A methionine on a short helix near the target's C-terminus stands out in this site, lying between a cysteine-rich loop and a helical face lined with leucines. The target is a chain of tungsten formylmethanofuran dehydrogenase from Methanobacteriales, and the binder is a helical minibinder of 81 residues. All the interfaces are model-generated, and the effects on binding are predicted from them rather than measured.

Target sequence: MPKHIVSGLKYIAAVNLTKQGHSQREIAKALKINRSTVSHYLNGRNLSWRSIEIARVITEMCPRDFLLLTHSLTQNTEMTRTIVKTCQQREFKGNVRNSCIGCGLCVDTCLRKAITLRDLKAHVDSEWCCGCLICVDMCPTDSIEIKEVEIDGNDRSN

Starting binder: PDEFERALEELARKEKNPLIKIIIRGYIGFYKHFKREKSRHVERREKYLSKKQRRRYKRHLLRKLRKIIRDFLNKVIRKKQ

Predicted structure:
Amino acid sequence: MPKHIVSGLKYIAAVNLTKQGHSQREIAKALKINRSTVSHYLNGRNLSWRSIEIARVITEMCPRDFLLLTHSLTQNTEMTRTIVKTCQQREFKGNVRNSCIGCGLCVDTCLRKAITLRDLKAHVDSEWCCGCLICVDMCPTDSIEIKEVEIDGNDRSN
Amino acid sequence: PDEFERALEELARKEKNPLIKIIIRGYIGFYKHFKREKSRHVERREKYLSKKQRRRYKRHLLRKLRKIIRDFLNKVIRKKQ
């Protein structure tokens, strides 16, 4: 069931946030769930091993597929933002060309809320960009370029 | 509802896998939401575009959105065209 897969994704996110040193209170806030729910996830309660396996496969898909599948399962933009941010171990940076007309389409359609308008030009926030490239495809003036960047230690990708 | 939306509803109705059915219905919701936001953006640009230009712009954006959704759903349900 999709609720079990969403719980698997939240579990993986909670584990990753724990490894980053976050408290259960912080994890609950980031995932928009009760602290008791975080405790249950981290103790393996109310989760099936198969749901976690499926969720893990989802987190390993290409950025667009991971984003779109997660969004369709959660139907919640904020939850999707957090799950993708905590589970994706890739970083992206955006460059916006002078051809940008400031229409704002990319701002409102970015499921990661990673794009803002500054001085009537799009600006891509690398902290939140997941590299799905939807904004690149949708831009009416082809003004957006997204590139993957190396993370410290990423060359040891092992 | 438009023709693409009706096709997605029919696809969801015919799908036997309950997980895939829910994913398709999730994309129906996403498509409806995106259509509304796209209309709002076109309205923001209305005073700078002719009526004909606005229609072409809307058509172009909807075509791109449908392609994105179709490409994803084909991967998930192993496309039966």
């Amino acid at each position: 069931m999709p609720k079990h897969i969403v719980s698997g994704l939240k579990y993986i996110a909670a584990v990753n946030l724990t490894k980053q040193g976050h408290s259960q209170r912080e994890i609950a806030k980031a995932l928009k769930i009760n602290r008791s729910t975080v405790s249950h996830y981290l103790n393996g309660r109310n989760l099936s091993w198969r749901s976690i396996e499926i969720a893990r496969v989802i987190t390993e898909m290409c950025p667009r597929d991971f984003l779109l599948l997660t969004h369709s399962l959660t139907q919640n933009t904020e939850m999707t933002r957090t799950i993708v941010k905590t589970c994706q171990q890739r970083e992206f940076k955006g460059n916006v060309r002078n051809s940008c007309i400031g229409c704002g389409l990319c701002v409102d359609t970015c499921l990661r809320k990673a794009i803002t308008l500054r001085d009537l030009k799009a600006h891509v926030d690398s902290e939140w960009c997941c590299g799905c490239l939807i904004c690149v495809d949708m831009c009416p003036t082809d003004s957006i370029e997204i590139k993957e960047v190396e993370i410290d230690g990423n060359d040891r990708s092992n | 509802p438009d023709e693409f939306e009706r096709a997605l509803e029919e696809l969801a109705r015919k799908e036997k896998n309950p997980l895939i059915k829910i994913i398709i219905r999730g994309y129906i919701g996403f498509y409806k939401h995106f259509k509304r936001e796209k209309s709002r953006h076109v309205e923001r640009r209305e005073k700078y575009l002719s009526k004909k230009q606005r229609r072409r712009y809307k058509r172009h954006l909807l075509r791109k959105l449908r392609k994105i959704i179709r490409d994803f759903l084909n991967k998930v349900i192993r496309k039966k065209q």

That methionine is target M138, and at the start binder F34, L61, K64 and I68 gather around it. On one side, binder H41 and R44 engage target D108. On the other, binder I23 and Y27 lie against target L69 and L68, respectively. The contacts come from the binder's second and third helices. Each trial edits the parent, meaning the best design so far, and is compared with it.

## Trial 1: F30->T, E37->I, K75->R

Binder F30 and E37, on helix 2, only graze target L111 and D108, while K75, on helix 3, hardly reaches target D65. With threonine, isoleucine and arginine in their places, the design outperforms the start in silico and becomes the parent.

T30 hydrogen-bonds to target H71 and S72, I37 rests on target D108, and R75 forms a salt bridge with target D65. Turning marginal contacts into definite ones probably explains the gain, though no single edit can be credited.

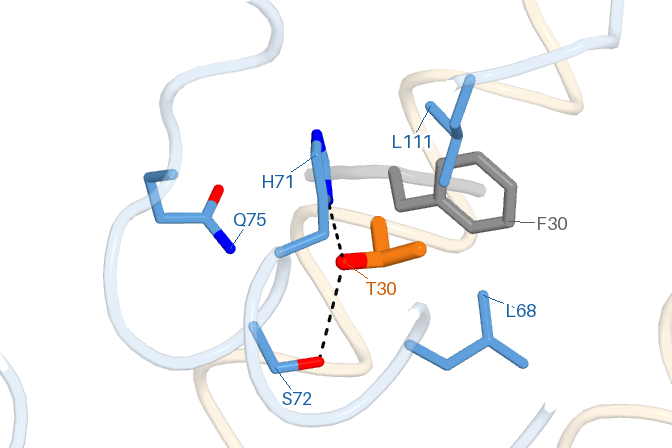
F30->T, with the old side chain in gray, the new one in orange, and target L68, H71, S72, Q75 and L111 in blue. These views use one predicted model apiece and draw its polar contacts as dashes; the discussion ignores those that don't recur across predictions.

## Trial 2: L65->R

Arginine replaces a helix 3 leucine that just brushes target M138. The variant is expected to be a far weaker binder and is dropped. It cannot be placed reliably on the target, so there are no contacts to interpret. Possibly the leucine supports the binder's own helical packing, where a charge would be costly.

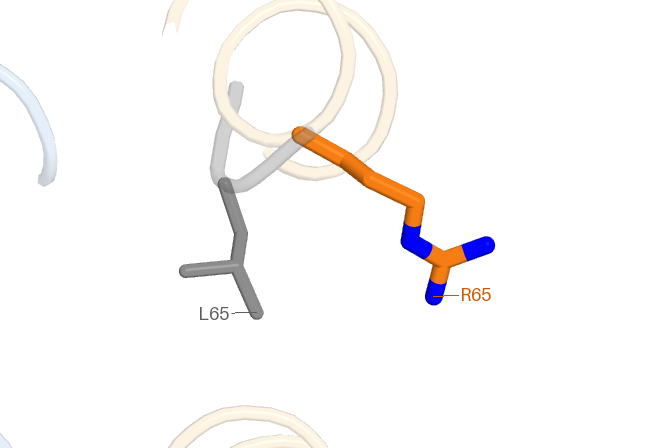
L65->R, with no target residue near enough to be drawn.

## Trial 3: K80->F

Binder K80, at the end of helix 3, has no lasting contact with the target. Phenylalanine here is predicted to improve binding greatly, and the edit is kept.

The ring settles on target I54, V57 and M61, while binder K79 gains contact with target V57 and binder F72 with target L68. Covering this hydrophobic patch likely anchors the end of the helix, a job poorly suited to a charged lysine.

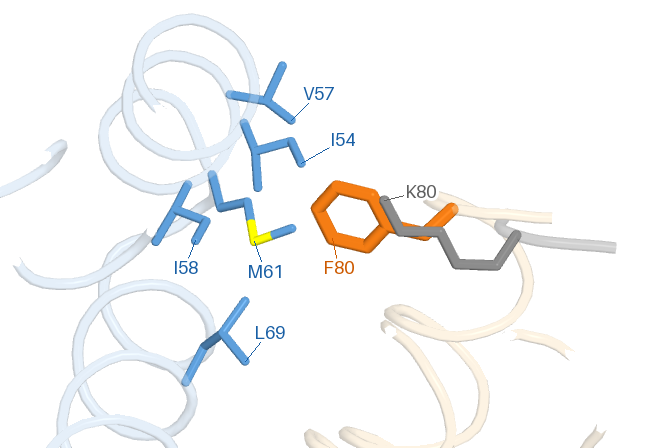
K80->F beside target I54, V57, I58, M61 and L69.

## Trial 4: K79->M

Next door, binder K79 lies across target V57 and M61. The methionine version underperforms in silico, so lysine stays. M79 holds on to M61 but loses V57, which suggests that spanning both residues matters more here than being hydrophobic.

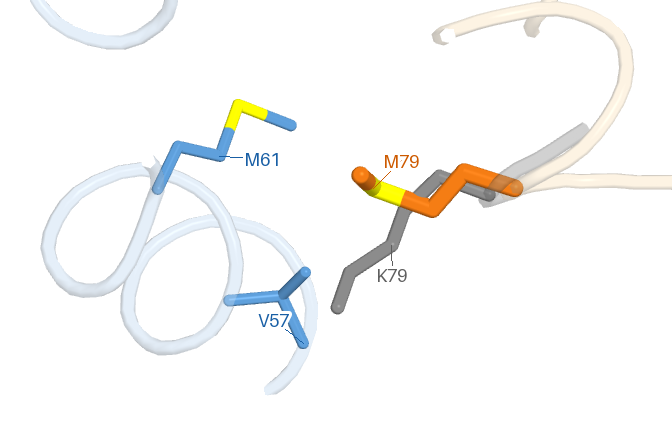
K79->M with target V57 and M61.

## Trial 5: R45->Q

In the parent, R45 on helix 2 makes only glancing contact with target I101 and C103. Changing it to glutamine is predicted to improve binding, and this design takes over as parent. Q45 still only skims C103, so the contacts do not explain the gain. Shedding a long, charged side chain with no partner may help.

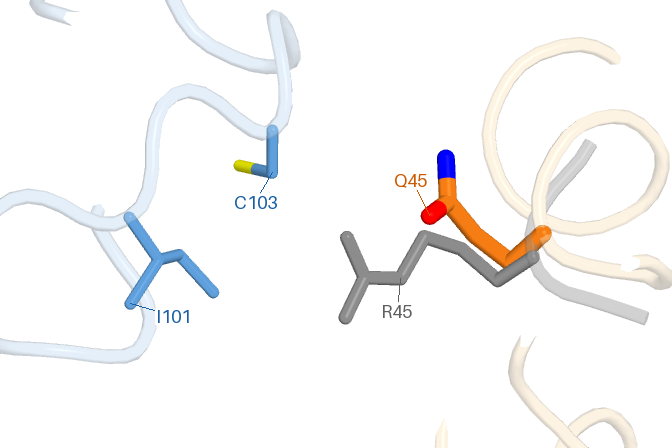
R45->Q near target I101 and C103.

## Trial 6: F34->A, Q45->M, K79->L

Binder F34 sits against target L68, T109 and L111, Q45 grazes target C103, and K79 spans target V57 and M61. Together the three edits leave predicted binding about the same, and none is adopted.

A34 gives up the ring's contacts, while M45 and L79 touch what their predecessors did. Binder L19 picks up target M1 and I5, but T30 loses target H71. Either gains offset losses, or the ring contributes less than its position suggests.

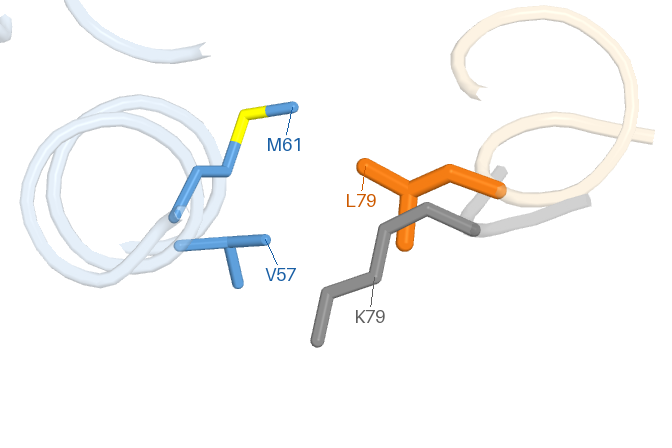
K79->L against target V57 and M61.

## Trial 7: T30->L, H33->K, H41->F

Along helix 2, T30 hydrogen-bonds to target H71 and S72, H33 leans on that same histidine, and H41 rests on target C103 and L105. The triple variant underperforms the parent by a wide margin in silico and is discarded.

K33 and F41 keep the old partners. L30 touches target L68 and H71 but has no hydroxyl for hydrogen bonding, and the bonds from binder G26 to target Q75 and binder K38 to target T109 also disappear. Losing this polar network is a plausible cause, although the edits are not separated.

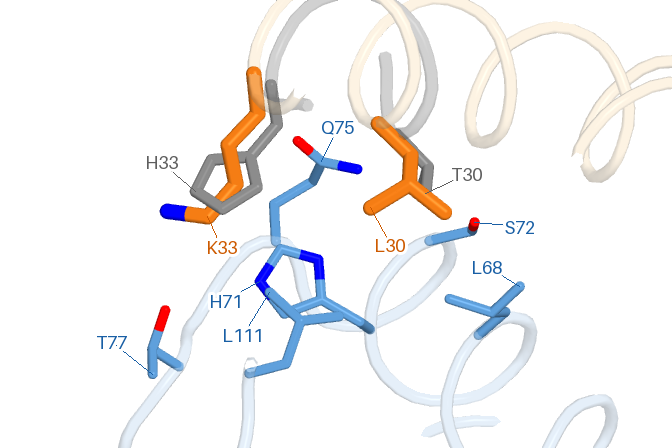
T30->L and H33->K among target L68, H71, S72, Q75, T77 and L111.

## Trial 8: F34->S, K64->L, F72->L

Binder F34 contacts target L68, T109 and L111. On helix 3, K64 bonds to the backbone of target D137 and lies on M138, while F72 covers target D65, L68 and L69. The edited design is expected to bind about as well as the parent, which stands.

S34 makes no steady contact, L64 keeps only the M138 packing, and L72 retains D65 and L68. Neither aromatic ring appears essential, at least in this combination.

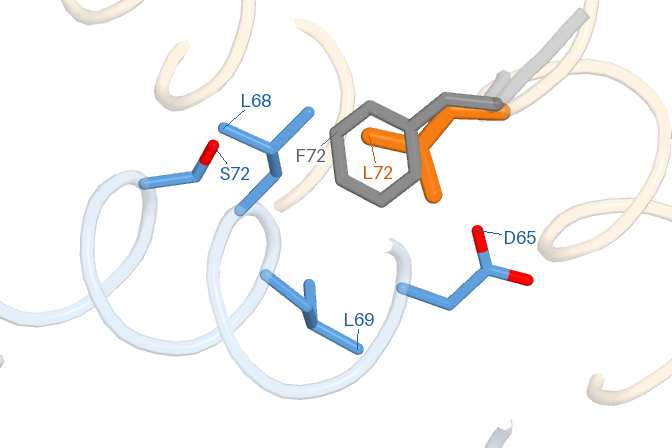
F72->L facing target D65, L68, L69 and S72.

## Trial 9: I69->M

Binder I69, on helix 3, has no consistent partner on the target. Methionine makes no appreciable difference in silico and is not carried forward. It finds no partner either, so despite some shifts in other contacts, the position probably lies outside the working interface.

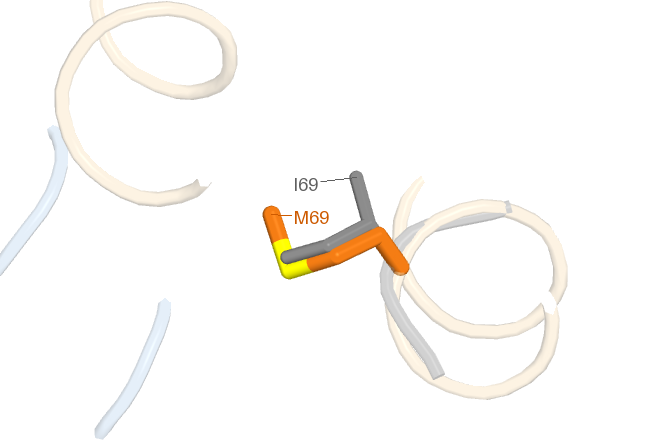
I69->M, with no target residue within drawing distance.

## Trial 10: R75->Y

Tyrosine replaces the binder arginine that pairs with target D65. This is predicted to impair binding, and R75 remains. The ring lies against the aspartate without forming a salt bridge, and a bulky, neutral aromatic is probably a poor neighbour for that carboxylate.

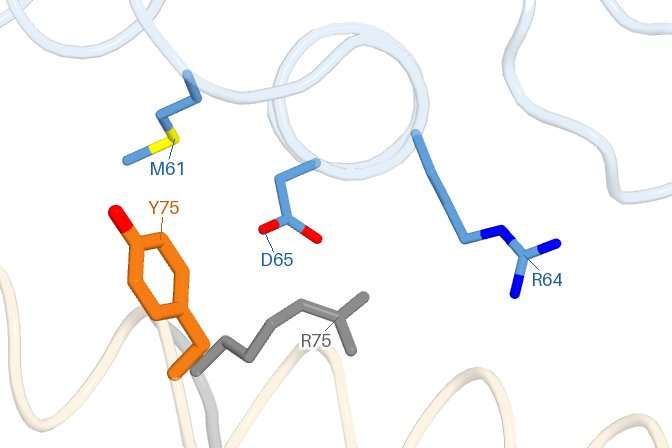
R75->Y beside target M61, R64 and D65.

## Trial 11: G29->I

Binder G29, on helix 2, scarcely meets target Q75. With isoleucine there, the design is expected to be a weaker binder and is set aside.

I29 does pack against Q75, but binder T30 loses its hydrogen bonds to target S72, and binder H33 comes off target H71. The added bulk seems to hold the helix away from a surface it needs to approach closely.

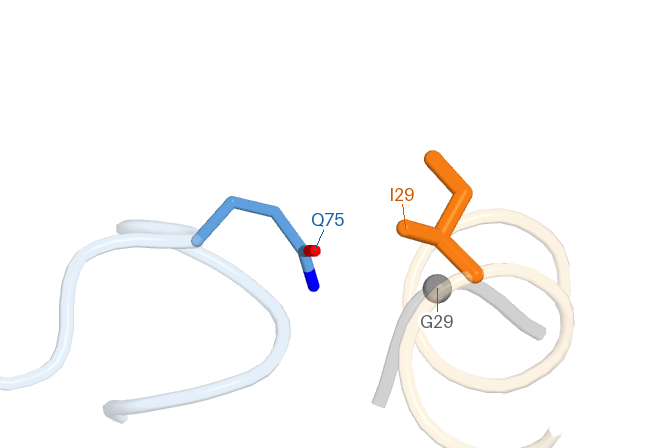
G29->I next to target Q75.

## Trial 12: L19->E, H33->Y, H41->K

Binder L19 brushes target I5 and I54, H33 rests on target H71, and H41 covers target C103 and L105. The combination is predicted to impair binding severely, leaving the parent in place.

E19 brings a charge against hydrophobic I5, Y33 adds target L111, and K41 touches only target G104. Binder K38 also loses target L105 and T109. New charges near nonpolar surface are a likely cost, but their shares cannot be told apart.

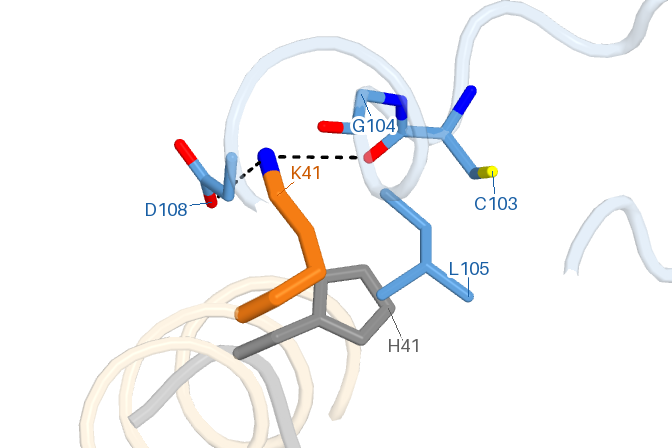
H41->K with target C103, G104, L105 and D108.

## Trial 13: F80->N

Asparagine takes the place of the binder ring that sits on target V57 and M61. In silico the variant underperforms, so F80 is retained. N80 has no stable contact, and neighbouring K79 slips off V57. As with the original lysine, a polar side chain seems unable to hold this patch.

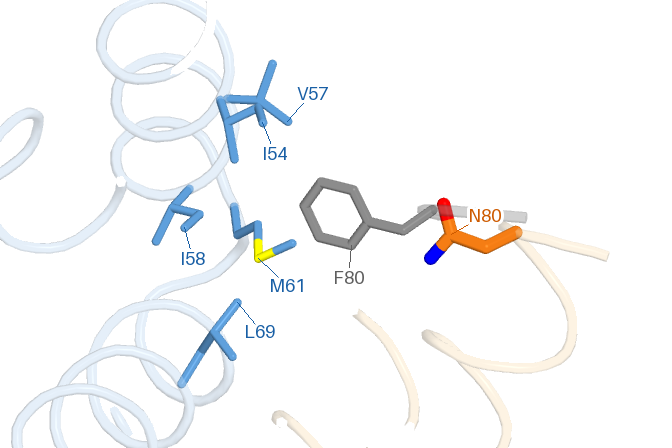
F80->N near target I54, V57, I58, M61 and L69.

## Trial 14: Y27->F, H41->V, L61->W

Binder Y27 touches target S72, H41 lies on target C103 and L105, and L61 bridges target L105 and M138. A weaker binder is expected from these edits, and they are not kept.

F27 shifts to target L68, V41 trades C103 for target D108, and W61 keeps the leucine's partners. Binder K38 loses target L105, T109 and M138. The large indole may crowd it out, though either of the other edits could be responsible.

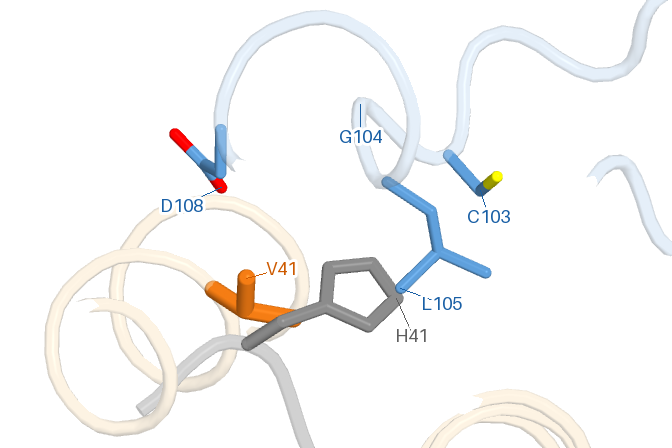
H41->V beside target C103, G104, L105 and D108.

## Trial 15: F34->E

Here the binder ring against target L68, T109 and L111 is changed alone, to glutamate. Predicted binding is essentially unchanged, and the parent keeps F34.

E34 has no steady partner, while binder L19 and Y27 gain contacts and T30 loses target H71. Together with the alanine and serine variants, this suggests that the interface can adjust to losing the ring. A well-packed residue is not always a necessary one.

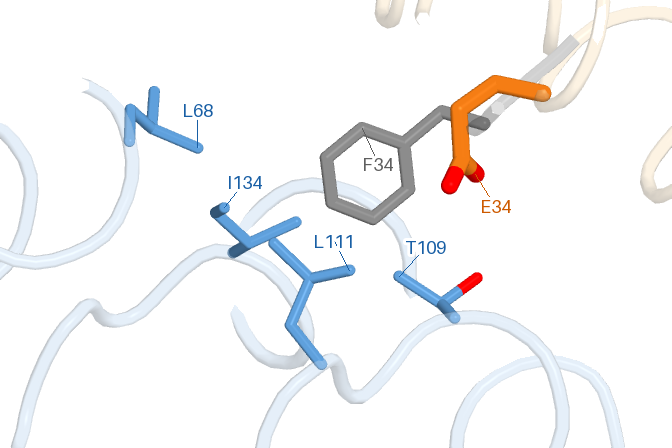
F34->E among target L68, T109, L111 and I134.

## Trial 16: F72->S

Binder F72, which covers target D65, L68 and L69, shrinks to serine. The design outperforms the parent in silico and replaces it.

The new hydroxyl hydrogen-bonds to D65. Binder Y27 now packs against both target leucines, and the backbone of binder G26 bonds to the target's own S72. Serine probably gives the aspartate a polar partner while leaving room for helix 2 to settle, which the earlier leucine would be less able to do.

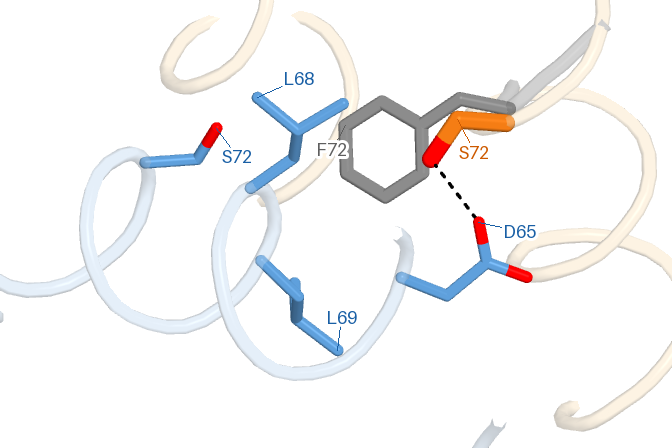
Binder F72->S facing target D65, L68, L69 and S72.

## Trial 17: R75->H

Binder R75 both lies against target D65 and forms a salt bridge with it. Histidine performs on a par with it in silico, so arginine stays.

H75 hardly reaches D65, making the salt bridge look dispensable in this parent. Perhaps binder S72 now satisfies the aspartate, or histidine simply fits more easily than tyrosine did.

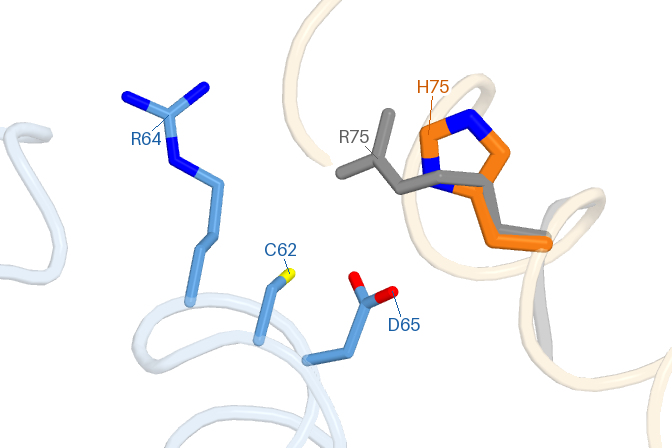
R75->H near target C62, R64 and D65.

## Trial 18: Y27->F, I37->L, K79->E

Binder Y27 contacts target L68, L69 and S72, I37 rests on target D108, and K79 crosses target V57 and M61. The variant is expected to be neither a stronger nor a weaker binder and is not adopted.

F27 preserves the tyrosine's contacts, so the hydroxyl seems unnecessary, and L37 moves to target T109. E79 still spans V57 and M61 despite the reversed charge, consistent with packing being what counts there.

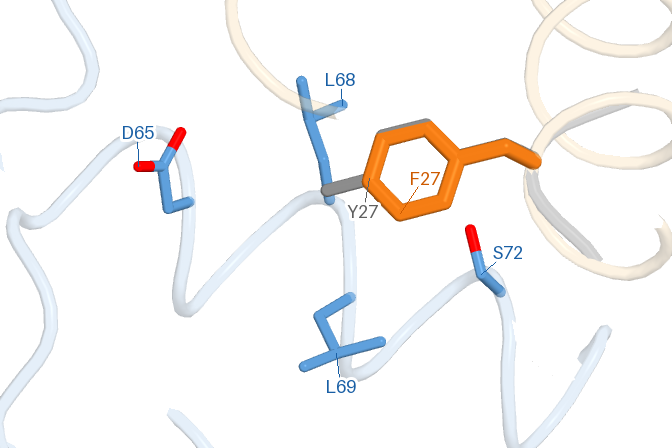
Y27->F with target D65, L68, L69 and S72.

## Trial 19: H33->Y, K38->I, H41->F

Binder H33 leans on target H71, K38 touches target L105 and M138 and bonds to T109, and H41 covers target C103 and L105. The edits are predicted to have little net effect on binding, and the parent is unchanged.

I38 loses most of the lysine's contact, while Y33 adds target T77 and L111 and F41 adds target G104, perhaps in compensation. Since Y33 and F41 are tolerated here, the large losses in trials 7 and 12 more likely came from the edits accompanying them.

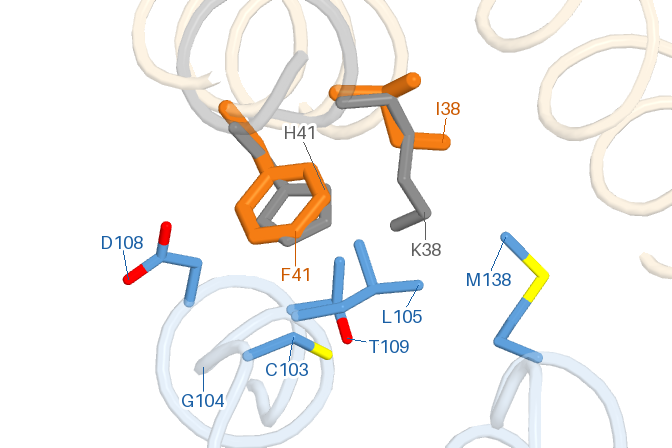
H41->F and K38->I beside target C103, G104, L105, D108, T109 and M138.

## What this target wants

The best design overall comes from trial 16 and carries F30->T, E37->I, R45->Q, F72->S, K75->R and K80->F. It is expected to be a far stronger binder than the start, and its interface is modelled with confidence.

Final binder: PDEFERALEELARKEKNPLIKIIIRGYIGTYKHFKRIKSRHVERQEKYLSKKQRRRYKRHLLRKLRKIIRDSLNRVIRKFQ

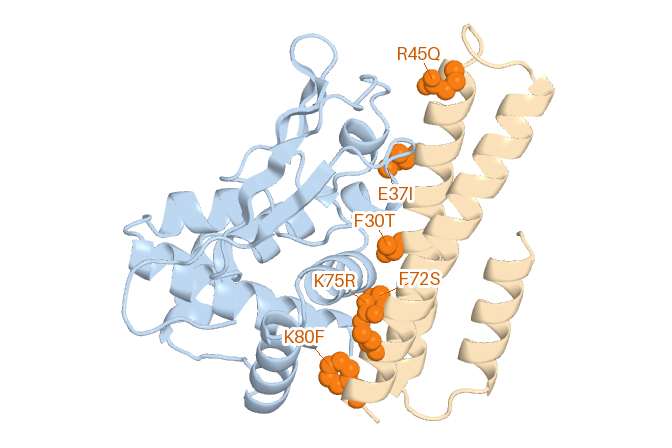
The final complex, with the target in pale blue, the binder in pale orange, and side chains that differ from the start as orange spheres.

The predictions favor a large hydrophobic side chain at binder position 80, where phenylalanine covers target I54, V57 and M61 and gives the largest gain from a single edit. Beside it, position 79 should reach both V57 and M61, with charge apparently secondary. Opposite target D65, they favor a small hydrogen-bonding residue at binder 72 and arginine at 75, with histidine tolerated alongside that serine.

On helix 2, the preferred arrangement is a close, polar fit to target H71, S72 and Q75, with glycine at binder 29 and threonine at 30, although the threonine is only tested alongside other edits. An aromatic ring at binder 27 covers target L68 and L69, histidine or phenylalanine at 41 suits target C103 and L105, and glutamine is preferred to arginine at 45. Binder K38, L61, K64 and I68 surround target M138 with aliphatic packing, while position 34 accepts very different side chains.

The predictions argue against bulk at binder 29, polar residues at 80, tyrosine at 75, methionine at 79 and especially arginine at 65. With less certainty, they also disfavor glutamate at 19 and lysine at 41, where the target offers largely nonpolar surface.